User: The target is a perlucin-like protein from the oyster Saccostrea, possibly just one domain of it.

Target sequence: MMGNKLLFIFMFYGFGASARCPNHWIRYSNNCYLFVTRYPMEWIDAMTFCKAYGAKLAEIKSSSVNYFLKHEARRLTRGSGRYWLGAIDIFSEGVWKWTSSNTRVYYSNWGRGEPNNVGSKGEHCAQLFSSHKFAWNDGRCHERHNFICQKSA

Starting nanobody, numbered sequentially along the chain: DVQLVESGGGSVQAGGSLRLSCAASGKILKIFSVGWFRQAPGKEREGVAAGLTGFGRTYYADSVKGRFTVSLDNAENTVYLQMNSLKPEDTALYYCAATNLFDFDLLSPPSYQYWGQGTQVTVSS

Here is the predicted structure of the unmutated complex.
């Protein structure tokens, strides 16, 4: 009858206070993600915001993380939208690096024709972009957009 | 490697001005931030001002806000510290420092990897 539900719950839940995410953060694998949509910021301000919460701008190092973040961005975006990621090429054009680790971007999901470095000062900051079905785009770092923070669960 | 050489130090009366220069050479292309630090005798080194390369942002310690200005000359690979309305409390050995690490405590000495030799600033009352 009803006694079996407690056993199934116990068997399917992992134990780990470290696996919890704070309110408003979404868990995926070993990380917590915060989608900031109400306070668009320039890339550097978004990075600073994430750091104040013990986090970093999201780093996408696998196809599974990429799919998760695209899915959530699509669900949360009304109309056109862009989300800053933690990769830049401002110090060496065309060499994209994750800012937290200062390591090269190896896995990528650039939209068709991206990165294209359009504009007078160029586009040096990576973002998810709704017009690319939330594939990656290189954007002008001073523009104010949504962003995604990431920290360990 | 990055090499940093400060210049422009000297003696000045209170209320006066000085302009410090920090000439940089080597692998400049990977520098995220250049900062100015100072150390008075018997005191710990403290952050004064910093500038982010590529983002056009500057940061200042509260004690120098409105009096000191950081600027960058990319053509000369030089960072300047304009110091106005100098006070005897500004007397110190001034250091230029640089980092290629993405660290947001930009007025903290441990955040910086490369250091100059220092230039003396003395403000008499």

Where is the site?

Reply: The nanobody's CDR loops cover a hydrophobic patch formed by the target's helical W43, I44 and M47 and loop residues I88, I90 and F91, flanked by charged E42, D45 and K51. All structures and binding changes here are computed, with no measurement to confirm them.

User: Claim: mutating the binder with L29→V and R57→D improves on the start. Agree or disagree?

Reply: Disagree; predicted binding is far worse, with no reliable pose. In CDR1, L29 only grazes target F91, but CDR2's R57 forms salt bridges with E42 and D45. Aspartate would plausibly repel both.

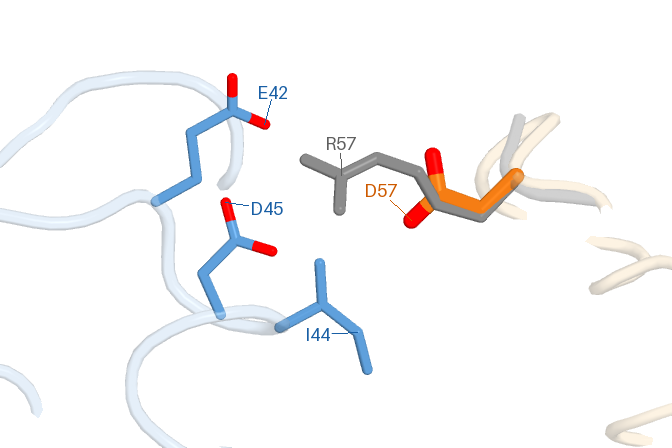
R57→D overlaid on the earlier pose near target E42, I44 and D45, with the old side chain gray, the new orange and target residues blue. Dashes in these pictures mark polar contacts in a single prediction; the discussion ignores those that don't recur across predictions.

User: Could L52→P and N100→P tighten the hold?

Reply: No, the predicted hold is far looser, and the pose is uncertain. Originally, CDR2's L52 rests on target I44 and CDR3's N100 brushes N102. Either proline might distort its loop.

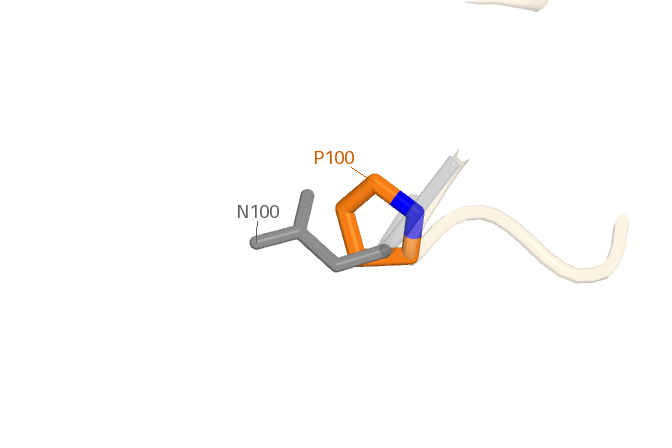
N100→P overlaid on the earlier pose, with no target residue close enough to draw.

User: Is G54→Y with L101→R a downgrade?

Reply: No, a large predicted upgrade, and the new running best. In CDR2, glycine only skims target I90, whereas tyrosine lies against I90, H124 and C141. Position 101 in CDR3 has no steady contact either way, so the added ring is the likelier cause.

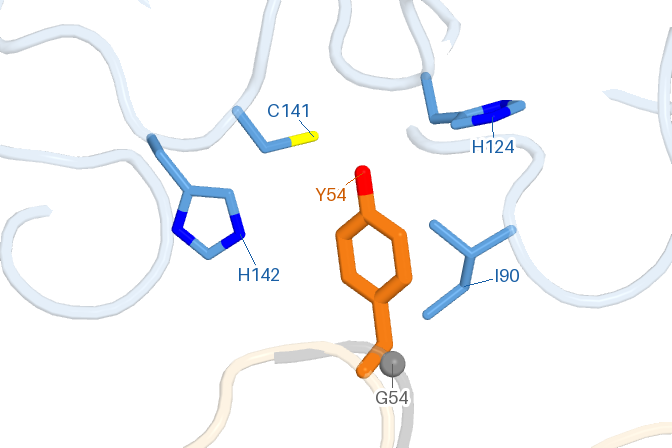
G54→Y beside target I90, H124, C141 and H142.

User: Claim: L52→V with Y54→W beats the running best. Agree?

Reply: Disagree; it is predicted to bind worse. Tryptophan keeps tyrosine's partners, and binder D103 gains a salt bridge to target K51, but the shorter valine hardly reaches I44. That lost packing may be the cost.

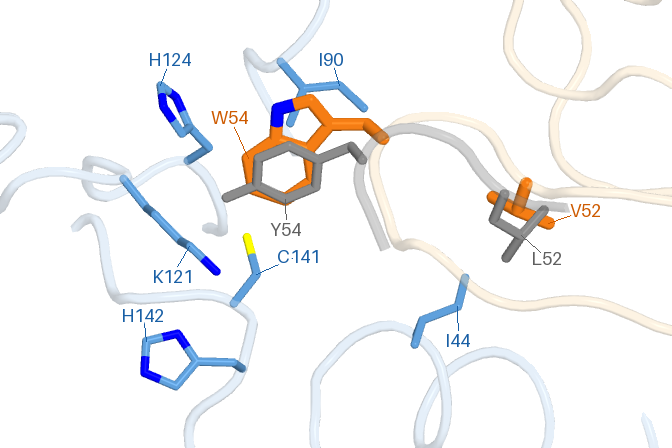
Y54→W and L52→V near target I44, I90, H124 and C141.

User: Could Y54→F and F55→I strengthen the grip?

Reply: No, the modelled grip is far weaker, without a dependable pose. In the running best, CDR2's F55 spans target W43, I44, I90 and C141. Losing that ring, Y54's hydroxyl, or both could be responsible.

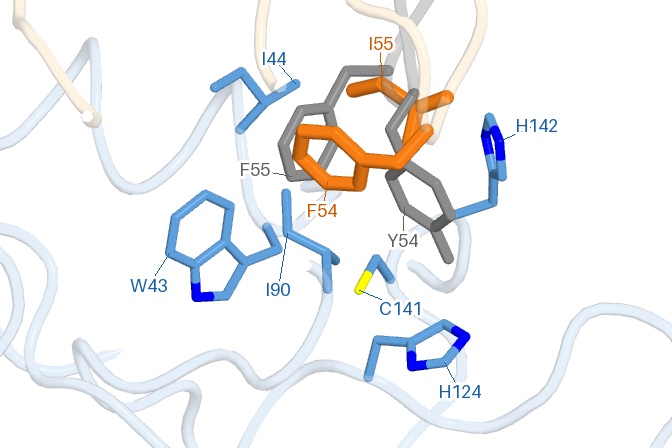
F55→I and Y54→F near target W43, I44, I90 and H124.

User: Should K30→R with F102→M count as a downgrade?

Reply: No, it is predicted to be essentially a lateral move, and isn't kept. Arginine in CDR1 leans on target F91 as lysine does, and methionine in CDR3 preserves phenylalanine's contacts with I88, F91 and T99.

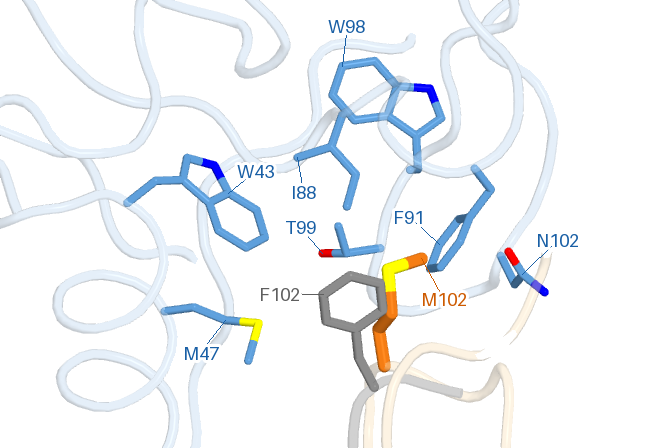
F102→M among target I88, F91 and T99.

User: Claim: K30→R with F102→V makes a better binder. Agree?

Reply: Agree, predicted binding improves, and both mutations carry forward. R30 stays on target F91, while position 102 trades I88 and F91 for W43 and M47, keeping T99. Binder F55 also gains C125, and N100 gains F91. Only residue 102 differs from the previous design, so valine makes the difference, perhaps by letting the loops settle closer.

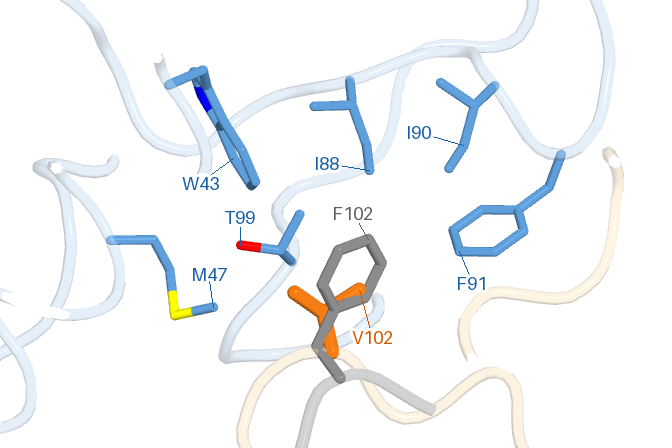
F102→V near target W43, M47 and T99.

User: Could Y54→I and R57→N give a tighter hold?

Reply: No, a far looser one is predicted, with no trustworthy pose. Isoleucine lacks the ring that covers target I90, H124 and C141, and neutral asparagine cannot form salt bridges with E42 and D45. Either loss could matter.

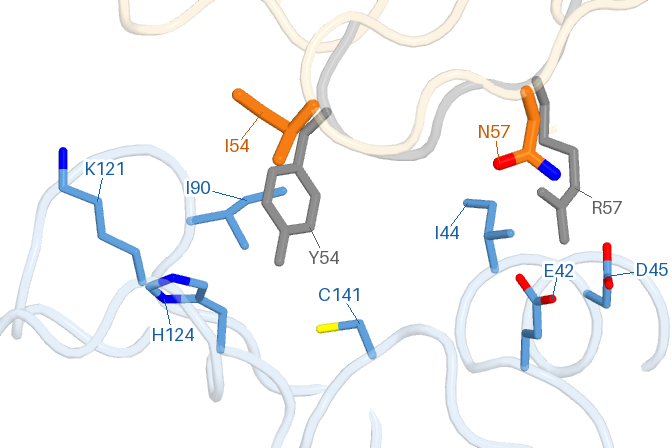
Y54→I and R57→N near target E42, D45, I90 and H124.

User: Is combining I31→L, D103→N, F104→Y and D105→N a step down?

Reply: No, a predicted step up, and all four join the running best. In CDR3, Y104 packs against target M47 and K51, where F104 has a backbone hydrogen bond to K51. Both aspartates' faint contacts with K51 vanish, while CDR1's L31 newly brushes I90 and F91. No single mutation can take the credit.

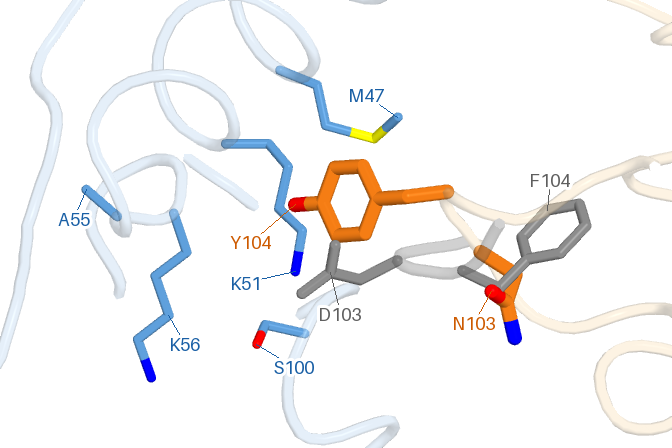
F104→Y and D103→N near target M47, K51 and S100.

User: Claim: R30→K with L31→Y binds better. Agree?

Reply: Disagree; the prediction is worse. Lysine only grazes target F91, tyrosine loses leucine's light touch on I90, and binder N100 slips off F91. Weaker coverage of that ring may explain it.

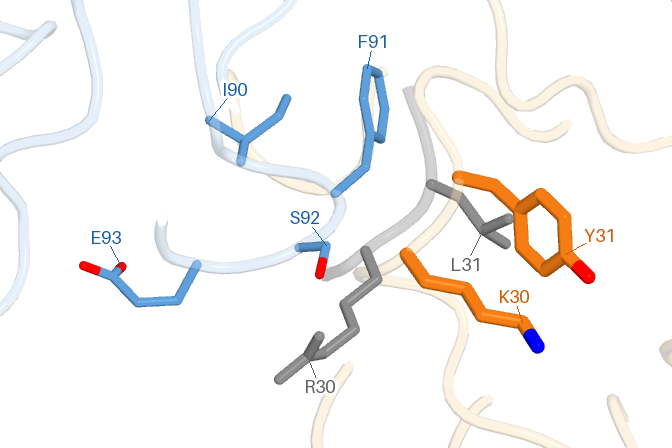
R30→K and L31→Y near target I90 and F91.

User: Could F55→M and N103→I firm up the hold?

Reply: No, the computed hold is looser. Methionine keeps target W43 and C141 but loses I44 and C125, suggesting that a broad ring fills this spot better. I103 adds only a glancing contact with M47.

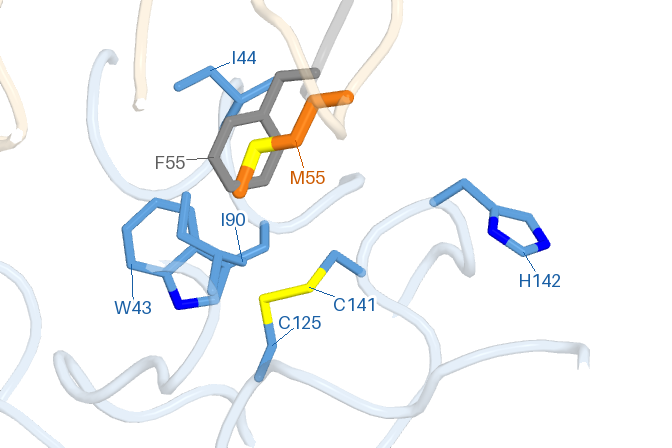
F55→M near target W43, I44, C125 and C141.

User: Would V102→L with Y104→P be a downgrade?

Reply: Yes, a large one by prediction. Leucine leaves target M47 for I88 and F91, like the other larger residues at 102. Proline keeps K51 but also loses M47, and binder R101 loses a contact it now makes with target N102. Uncovering M47 or bending CDR3 may be to blame.

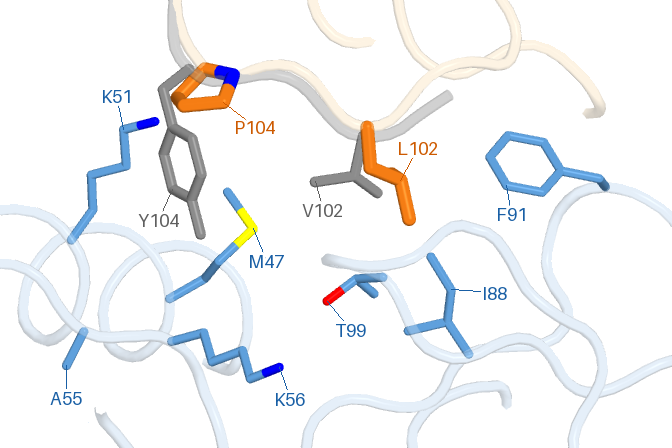
V102→L and Y104→P near target M47, K51, I88 and F91.

User: Claim: L31→I with F32→I outdoes the running best. Agree?

Reply: Disagree; modelled binding is far worse. CDR1's F32 bridges target I44 and F91, whereas isoleucine touches I90 and F91. I31 has no steady contact, and binder N100 loses F91. The ring's reach across the patch probably helps.

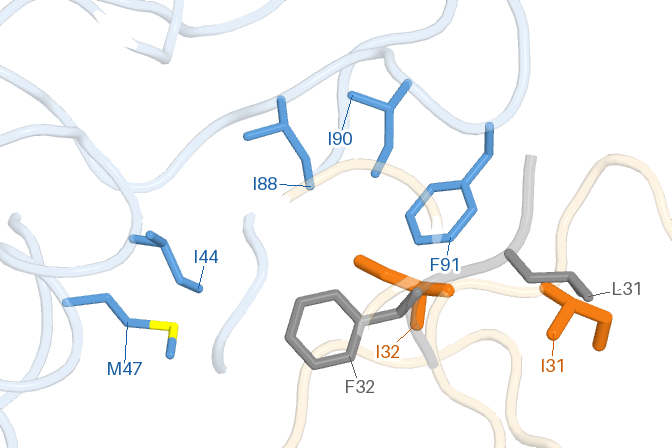
F32→I and L31→I near target I44, I90 and F91.

User: Could Y54→A and R101→N improve the grip?

Reply: No, the predicted grip weakens. Alanine retains target I90 but not H124 or C141. N101 only skims F91 and N102, and binder R30 comes off F91. Both shorter side chains give up packing, so either may contribute.

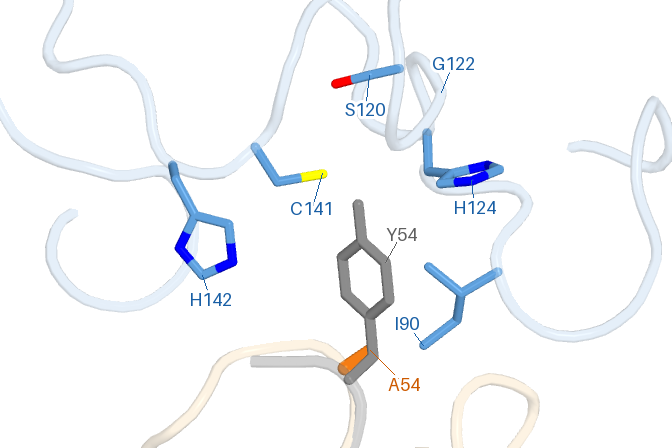
Y54→A near target I90, H124 and C141.

User: Are F32→Y, Y54→I, N100→S and Y104→W together a step down?

Reply: Yes, a large predicted drop. Y32 keeps target F91 but loses I44, and I54 holds only I90. S100 and W104 retain their predecessors' partners, so suspicion falls on the first two mutations.

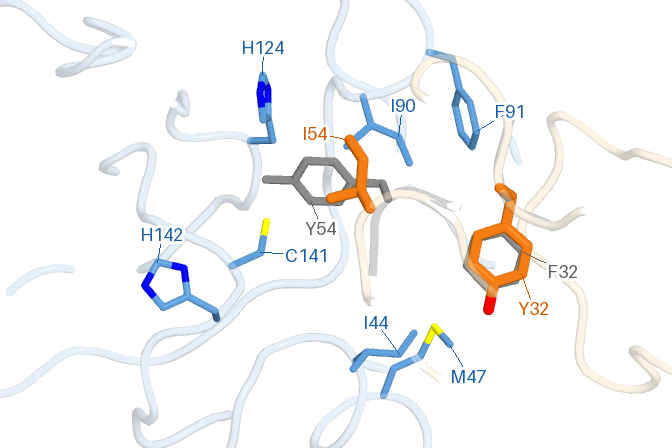
Y54→I and F32→Y near target I44, I90, F91 and H124.

User: Claim: Y54→L with R101→W is the better binder. Agree?

Reply: Disagree; it is expected to bind worse. Leucine keeps target I90 and H124 and adds a backbone hydrogen bond to H142, but loses C141. W101 still touches N102. The lost ring or charge might matter, though the contacts don't settle it.

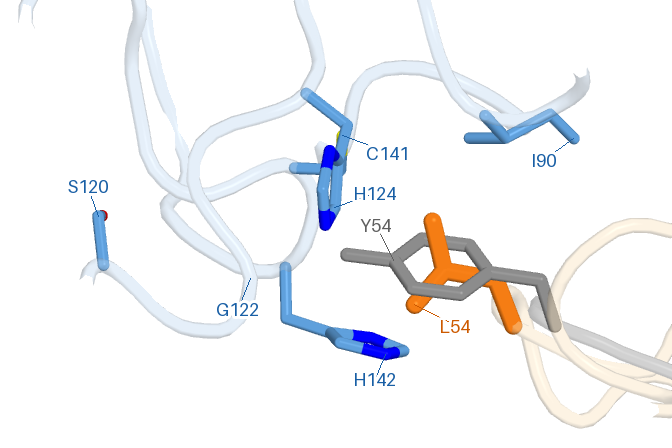
Y54→L near target I90, H124, C141 and H142.

User: Which design is best overall?

Reply: The one carrying K30→R, I31→L, G54→Y, L101→R, F102→V, D103→N, F104→Y and D105→N. It is predicted to bind far better than the start, with a confidently modelled interface.

Its sequence: DVQLVESGGGSVQAGGSLRLSCAASGKILRLFSVGWFRQAPGKEREGVAAGLTYFGRTYYADSVKGRFTVSLDNAENTVYLQMNSLKPEDTALYYCAATNRVNYNLLSPPSYQYWGQGTQVTVSS

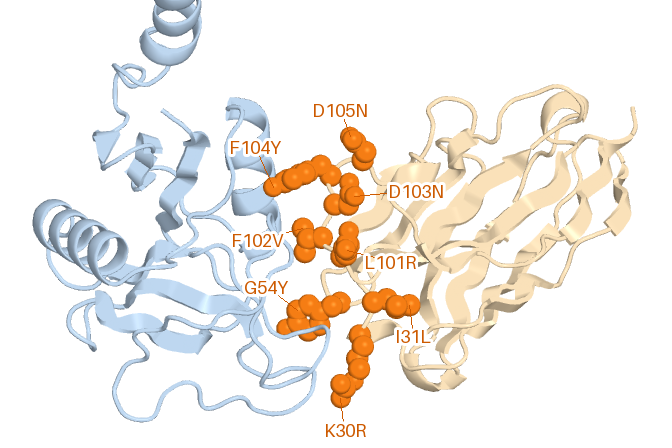
The whole final complex, with the target pale blue, the binder pale orange and side chains that differ from the start as orange spheres.

User: What does this target want from a binder?

Reply: The predictions favor broad aromatic coverage of its hydrophobic patch: binder F32 across target I44 and F91, Y54 on I90, H124 and C141, F55 on W43, I44, C125 and C141, and Y104 on M47 and K51. Between the rings, they favor leucine at 52 against I44 and a small valine at 102 against M47 and T99. Around the edge, binder R57 pairs with acidic E42 and D45, R30 and N100 cover F91, and R101 meets N102.

They disfavor removing the charge at 57, swapping those rings for non-aromatic side chains, enlarging 102 and introducing these loop prolines. Even other aromatics at 54 appear only in poorer designs. Since mutations come in groups, most of these preferences remain inferences.